# Fitting a nanobody to an excisionase-family DNA-binding domain

The target is an excisionase-family DNA-binding domain from Mycobacteriaceae, and the binder is a 120-residue nanobody. Every structure and binding effect here is a computational prediction, presumably a reasonable guess, and none has been measured.

Target sequence: MSENDMVTEQLADTVDESPLHTVPEPPRLYTMEEAADRLRVSREYLYRLRKSGDLIVVKFGRRVLVESAEIDRVIAAARTAA

Starting design: QVQLQESGGGLVQPGGSLRLSCAASGSISRFNQLGWYRQDPGKGRELVALINKRGNTQYAGSVKGRFTISRDNAKNTVYLEMSSLKPEDTAVYYCNADLLTPDYHEEEFWGQGTQVTVSS

In silico complex, binder last:
């Protein structure tokens, strides 16, 4: 596990005093709240998209997350829905 | 209560192709999302492919261009077409369905899994 981007984990906690996670690319997975903020819509709007099957989510344990590519798709779909 | 049953797994040589099917005991049109995940021994499940009610899809980067998810609402079946298979695609593949009820309660359904082994 830890391939390497060992960033990670407990050892990352102990040795990484370097500037925080310099992850210039944002994580590919966002919570529903983060996705709503990025889309500039309410969380309720996103749950409606999810309920209608218009928002794809990824299951990760008990968490429900949204990939960055899906956020891009939702933006593109909104531009053509008018 | 919905049950999902996968089929189509098996042993295949590198470069080969397989088609997985996931038959649902009820209408799949009511699910917000359907998908395939896979799991190596000792690891968590990882995303393979997802499809929503409108037919929009997402793929893990490692399978993009090689795998295709599709759904047939008339047959209540989800498919995963796998081509250019590699040894690292060896895993148990699970079908998943996601339902958000009218009161926004989350329900999810999983199949029992089907083994895919890619080995020379």
């Amino acid at each position: 596990m830890s391939e390497n981007d060992m960033v990670t984990e407990q050892l990352a906690d102990t040795v990484d005093e370097s500037p925080l996670h310099t992850v210039p690319e944002p994580p590919r997975l966002y919570t529903m709240e983060e996705a709503a903020d990025r889309l500039r819509v309410s969380r309720e709007y996103l749950y409606r998209l999810r309920k209608s099957g218009d928002l794809i989510v990824v299951k990760f344990g008990r968490r429900v997350l949204v990939e960055s590519a899906e956020i891009d798709r939702v933006i593109a779909a909104a531009r053509t829905a008018a | 209560q919905v049950q999902l049953q996968e089929s189509g797994g098996g042993l295949v040589q590198p470069g080969g192709s397989l088609r997985l099917s996931c038959a649902a005991s009820g209408s799949i049109s009511r699910f917000n999302q359907l998908g395939w995940y896979r799991q190596d021994p000792g690891k968590g499940r990882e995303l393979v492919a997802l499809i929503n009610k409108r037919g929009n899809t997402q793929y893990a980067g490692s399978v993009k261009g090689r795998f295709t998810i599709s759904r047939d609402n008339a047959k209540n079946t989800v498919y995963l077409e796998m081509s250019s298979l590699k040894p690292e695609d060896t895993a148990v593949y699970y079908c998943n369905a996601d339902l958000l009820t009218p009161d926004y309660h989350e329900e999810e359904f999983w199949g029992q899994g089907t083994q895919v082994t890619v080995s020379s």

Numbering runs sequentially along each chain, without an antibody scheme. Residues belong to the binder unless marked as the target's.

The starting design sits across a helix, a loop and a strand of the target. CDR3 lays L100 and Y104 against the helix, while its D98, E106 and E108 pair with target R50 or K59. CDR2 covers the loop around target G53 to I56. Q33 in CDR1 and Y37 in the framework hydrogen-bond to the backbone of target V57 and K59, respectively.

1. When introduced into this binder, L50->R is predicted to impair binding. L50, in CDR2, rests against target I56, whereas the mutant has no reliable docked position. A long, charged side chain probably suits this hydrophobic spot poorly.

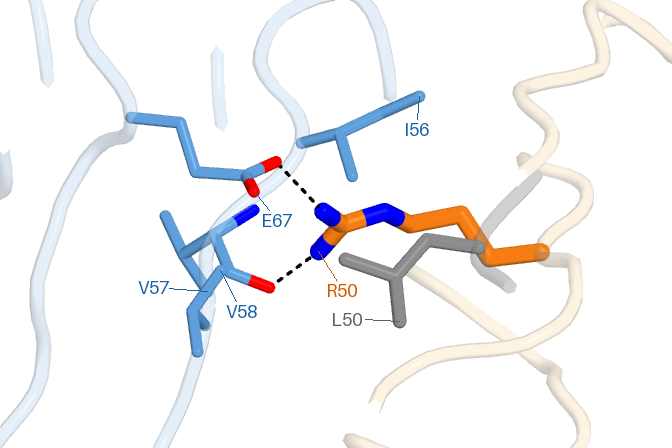
L50->R near target I56, V57, V58 and E67, with the old side chain gray, the new one orange and target residues blue. In every panel, a dashed line is a polar contact in that particular model; some don't hold up in repeat predictions, and the text doesn't count them.

2. Against the target, L50->I + Q58->H makes for a better predicted binder. Both CDR2 positions still touch target I56, but the hydrogen bond from position 58 moves from target E70 to E67. The L100 backbone also gains a bond to target K51. Either swap could be responsible, and both are carried forward.

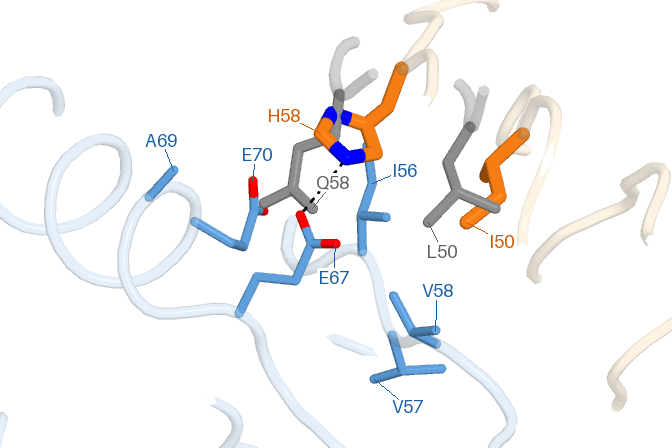
L50->I + Q58->H beside target I56, V58, E67 and E70.

3. I50->L + L100->Y is expected to impair binding. L100 lies among target Y47, R50 and K51, and the mutant cannot be placed with confidence. Since leucine at 50 docks in the starting design, the bulkier tyrosine is the likelier culprit, though it is not tested alone.

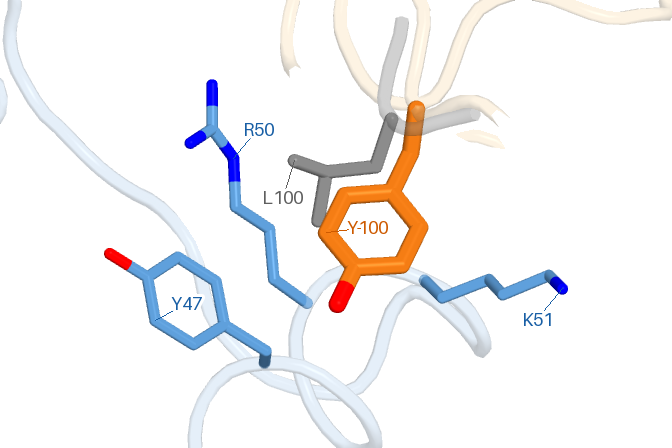
L100->Y beside target Y47, R50 and K51.

4. In terms of predicted binding, N52->S is a large improvement over the best design so far. Serine keeps asparagine's hydrogen bond to the backbone of target G53 and also touches target I56, although a few contacts elsewhere fade. A smaller polar side chain may let CDR2 settle more comfortably against the loop. The swap is kept.

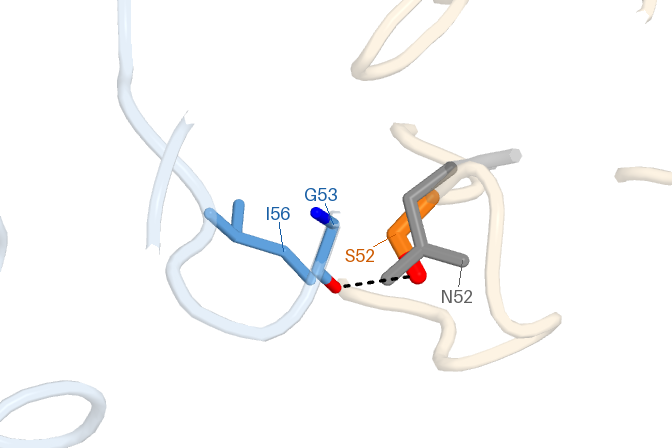
N52->S beside target G53 and I56.

5. Y104->L + E106->W is expected to impair binding when introduced into this binder. Leucine lets go of target Y47, which tyrosine had pressed against. Tryptophan lies along target R50 and K51 but cannot form glutamate's salt bridge to the arginine. Either loss in CDR3 could explain the result.

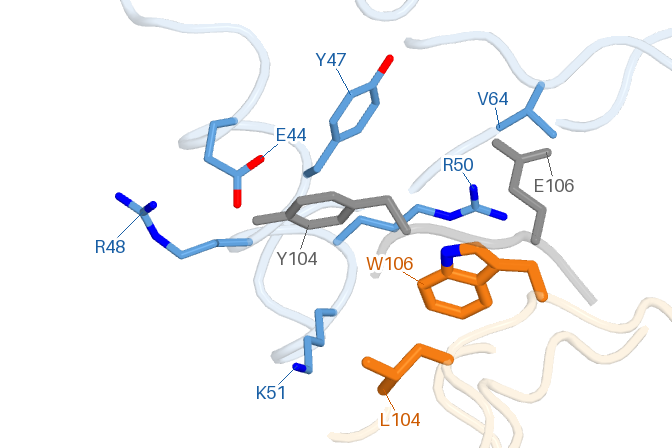
Y104->L + E106->W near target Y47, R48, R50 and K51.

6. Against the target, R54->T leaves the binder about unchanged in the prediction. This CDR2 arginine forms a salt bridge with target D54, while threonine instead hydrogen-bonds to the backbone of target G53. The salt bridge therefore seems replaceable. With no clear gain, R54 stays.

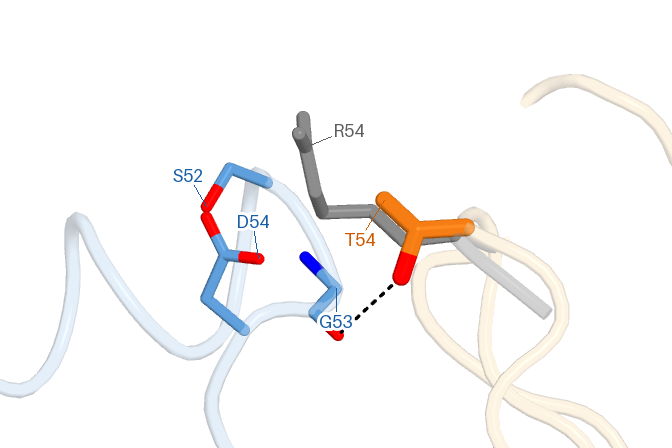
R54->T beside target S52, G53 and D54.

7. N32->W + T57->Y is predicted to weaken binding a great deal. In CDR1, tryptophan keeps asparagine's contacts with target R50 and K51 and extends to target S52. Position 57 only grazes target I56 before and after. D98 stops nestling against target K59, perhaps because the added bulk shifts the binder, but the contacts hardly explain so large a drop.

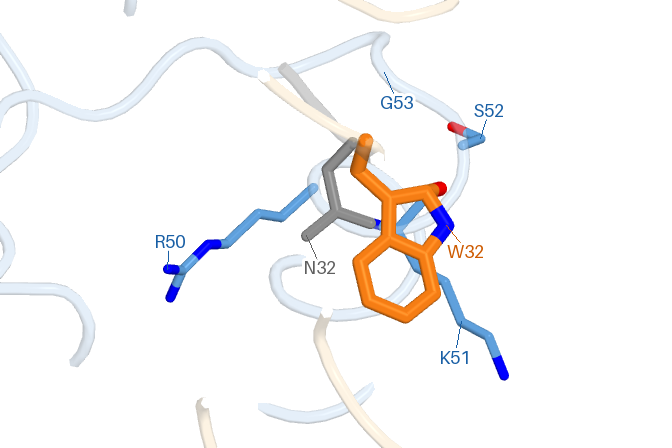
N32->W beside target R50, K51, S52 and G53.

8. For predicted binding, S52->E + D98->N is a large step backward from the best design so far. No dependable pose emerges. Glutamate puts length and charge where serine fits against target G53, and asparagine removes the charge that pairs D98 with target R50 and K59. Either could be damaging.

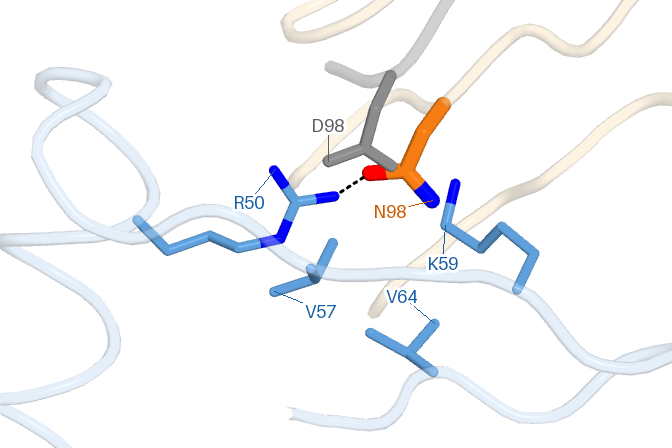
D98->N near target R50, V57, K59 and V64.

9. When introduced into this binder, N32->S has essentially no predicted effect on binding. Serine stays against target K51 but no longer reaches target R50, suggesting that this contact of asparagine's contributes little. N32 is retained.

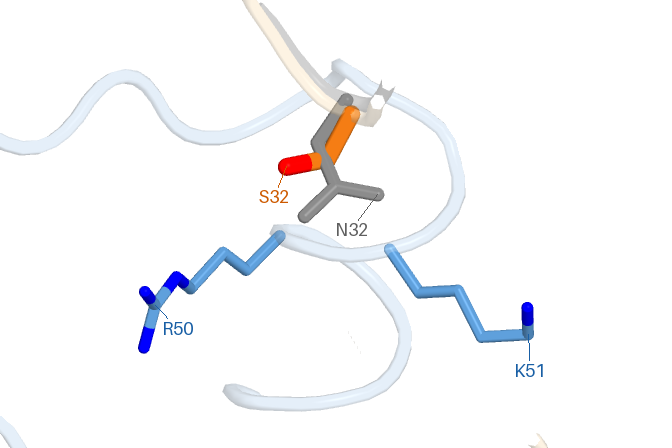
N32->S beside target R50 and K51.

10. Against the target, S52->D + L100->K makes for a much worse predicted binder. The mutant finds no convincing placement. Aspartate is close in size to the original asparagine, so any harm at 52 may come from its charge near target D54. Lysine, meanwhile, brings a positive charge to where leucine meets target R50 and K51, inviting repulsion.

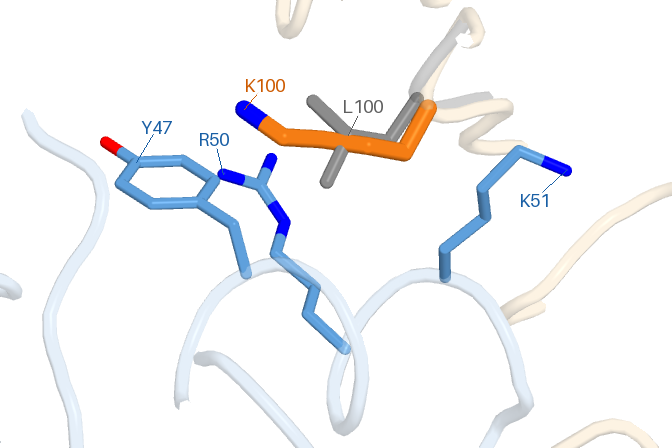
L100->K, overlaid on the earlier design's pose, with target Y47, R50 and K51.

11. R54->Y + E106->Q is expected to impair binding. Tyrosine trades the salt bridge with target D54 for contact with target S52, and the binder's S52 loses its bond to target G53. Glutamine reduces the salt bridge with target R50 to a hydrogen bond. Since mutant 6 does without the arginine, these last two changes look more relevant.

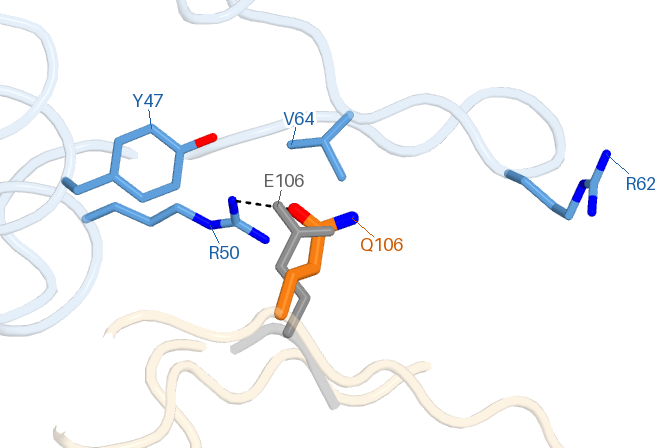
E106->Q near target Y47, R50, R62 and V64.

12. In modelled binding, I50->F is a large step down from the best design so far. Phenylalanine still touches target I56, but Q33 loses its packing against target V57, and D98 and framework W110 lose theirs against target K59. The ring may wedge the surfaces apart, so being hydrophobic is apparently not enough here.

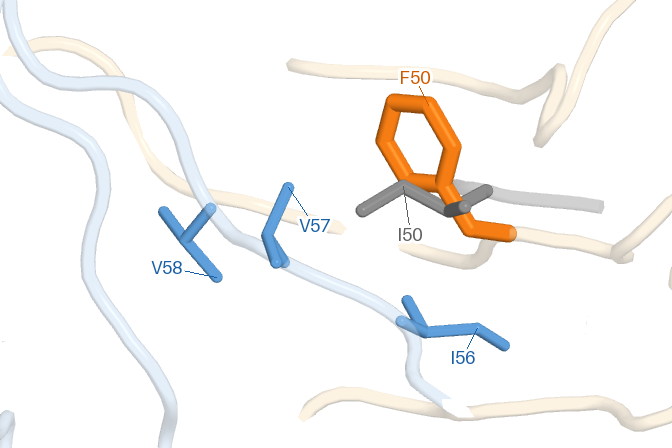
I50->F beside target I56, V57 and V58.

13. Introduced into this binder, H58->R + E106->W is predicted to impair binding. Arginine turns histidine's hydrogen bond with target E67 into a salt bridge. Tryptophan again gives up the salt bridge to target R50, and L100 slips off target Y47. The resemblance to mutant 5 points toward position 106 without clearing the arginine.

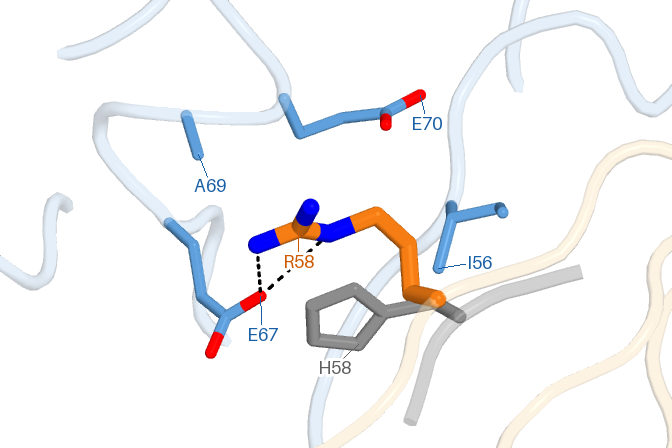
H58->R near target I56, E67, A69 and E70.

14. Against the target, Q33->T + P102->F is expected to make a much worse binder. Its docking is uncertain. Threonine may be too short to reproduce glutamine's hydrogen bond to the backbone of target V57. Proline only brushes target K51, but replacing it with a large ring could reshape CDR3.

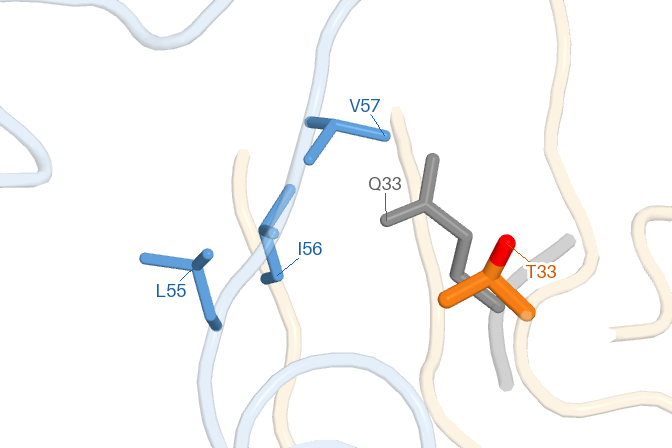
Q33->T beside target L55, I56 and V57.

15. P102->E + E108->D is predicted to improve binding. Glutamate turns proline's glancing contact with target K51 into a salt bridge. The shorter aspartate keeps the salt bridge to target K59, and N96 now hydrogen-bonds to that lysine too. Both changes suit this positively charged surface, though their shares cannot be separated. The pair is carried forward.

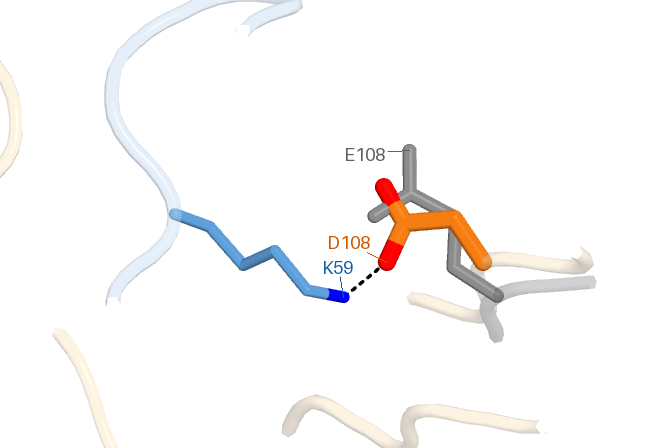
E108->D beside target K59.

16. In predicted binding, N32->S is neither a gain nor a loss relative to the new best design so far. As in mutant 9, serine keeps contact with target K51 and drops target R50. The tolerance persists with the altered CDR3, and N32 again stays.

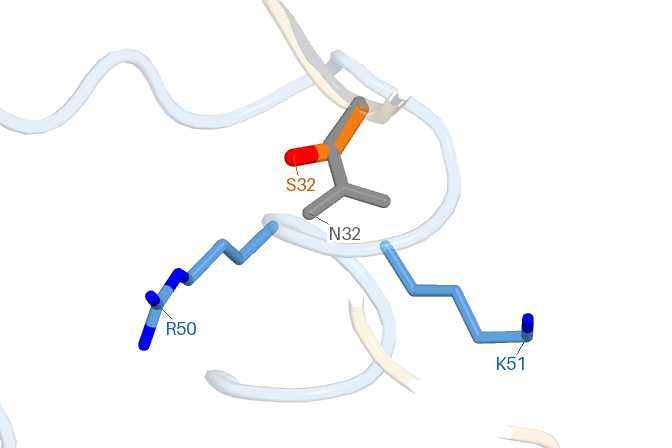
N32->S next to target R50 and K51.

17. When introduced into this binder, D98->Q + E106->Q is predicted to impair binding severely. Both glutamines hydrogen-bond to target R50, but the salt bridges to it vanish, as does the one from position 98 to target K59. Position 106 also leaves target Y47, and N96 releases target K59. Neutral hydrogen bonds appear to be poor substitutes for charge here.

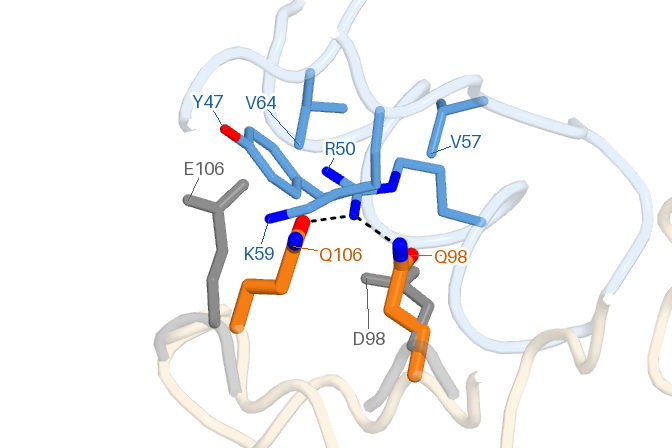
D98->Q + E106->Q near target Y47, R50 and K59.

18. Against the target, T101->I + D108->E makes for a worse predicted binder. Isoleucine loses threonine's faint touch on target K51, and the L100 backbone bond to that lysine goes too. Glutamate still pairs with target K59, but the N96 hydrogen bond disappears. Together with mutant 15, this hints that the shorter acid leaves room for N96.

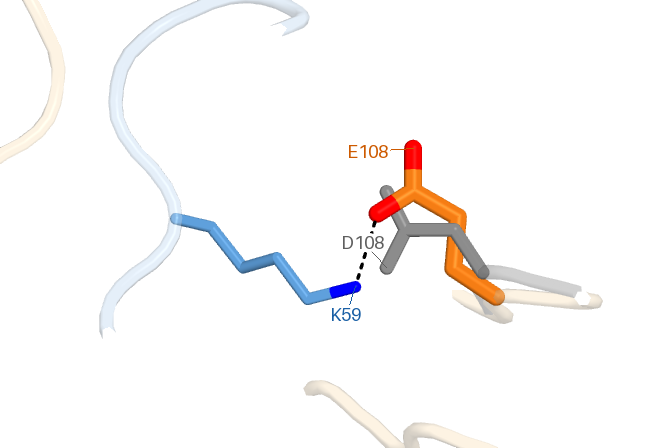
D108->E beside target K59.

19. Y59->M + N96->Q is expected to impair binding. Position 59, in CDR2, has no lasting target contact with either side chain. At 96, the longer glutamine merely skims target K59 where asparagine had hydrogen-bonded to it. That loss is the more direct explanation, although methionine could affect the nanobody's own structure.

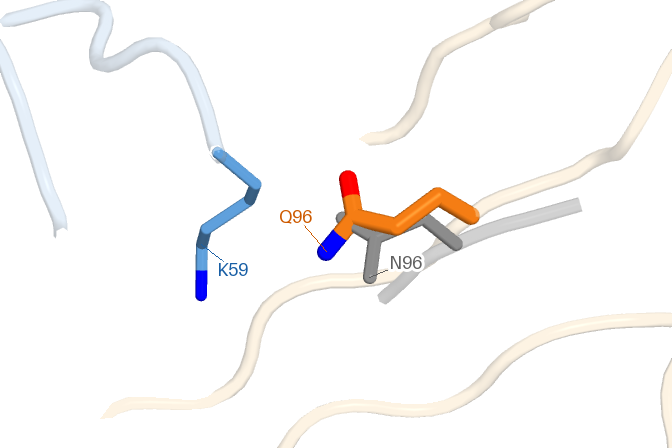
N96->Q beside target K59.

The best design overall is mutant 15, which carries L50->I + N52->S + Q58->H + P102->E + E108->D. It is predicted to bind far better than the starting design, with a confidently modelled interface.

Final design: QVQLQESGGGLVQPGGSLRLSCAASGSISRFNQLGWYRQDPGKGRELVAIISKRGNTHYAGSVKGRFTISRDNAKNTVYLEMSSLKPEDTAVYYCNADLLTEDYHEEDFWGQGTQVTVSS

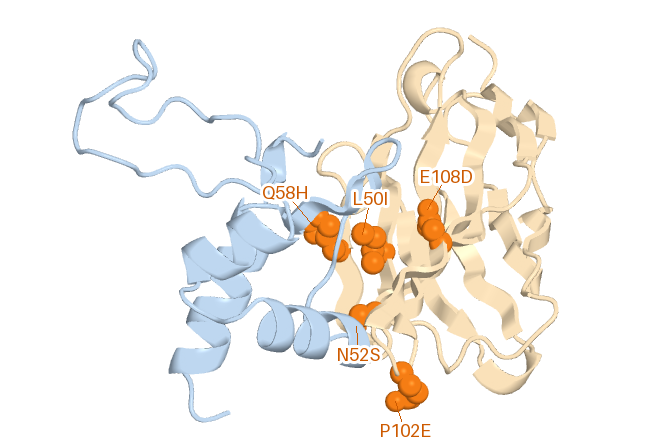
The final complex, with the target pale blue, the binder pale orange and side chains that differ from the start as orange spheres.

The predictions favor an acidic CDR3 facing the target's basic residues. D98 pairs with target R50 and K59, E106 with target R50, and E102 with target K51, while D108 and N96 share target K59. Alongside them, the medium-sized hydrophobic L100 and aromatic Y104 cover the helix around target Y47. Much of this evidence comes from paired swaps, so the pattern is firmer than any one assignment.

At the target's loop, the predictions favor compact side chains: an aliphatic residue such as I50 against target I56, and a small, neutral hydrogen-bonder at 52 against target G53. Serine there is the clearest single gain. H58 supplies a polar partner for target E67, and Q33 and Y37 hold the target's backbone. Position 32 tolerates serine, and 54 tolerates threonine.

The clearest things to avoid are arginine and phenylalanine at 50. The paired swaps also argue against acids at 52, tyrosine or lysine at 100, shortening Q33, adding bulk at 32 or 96, and removing the negative charge at 98 or 106.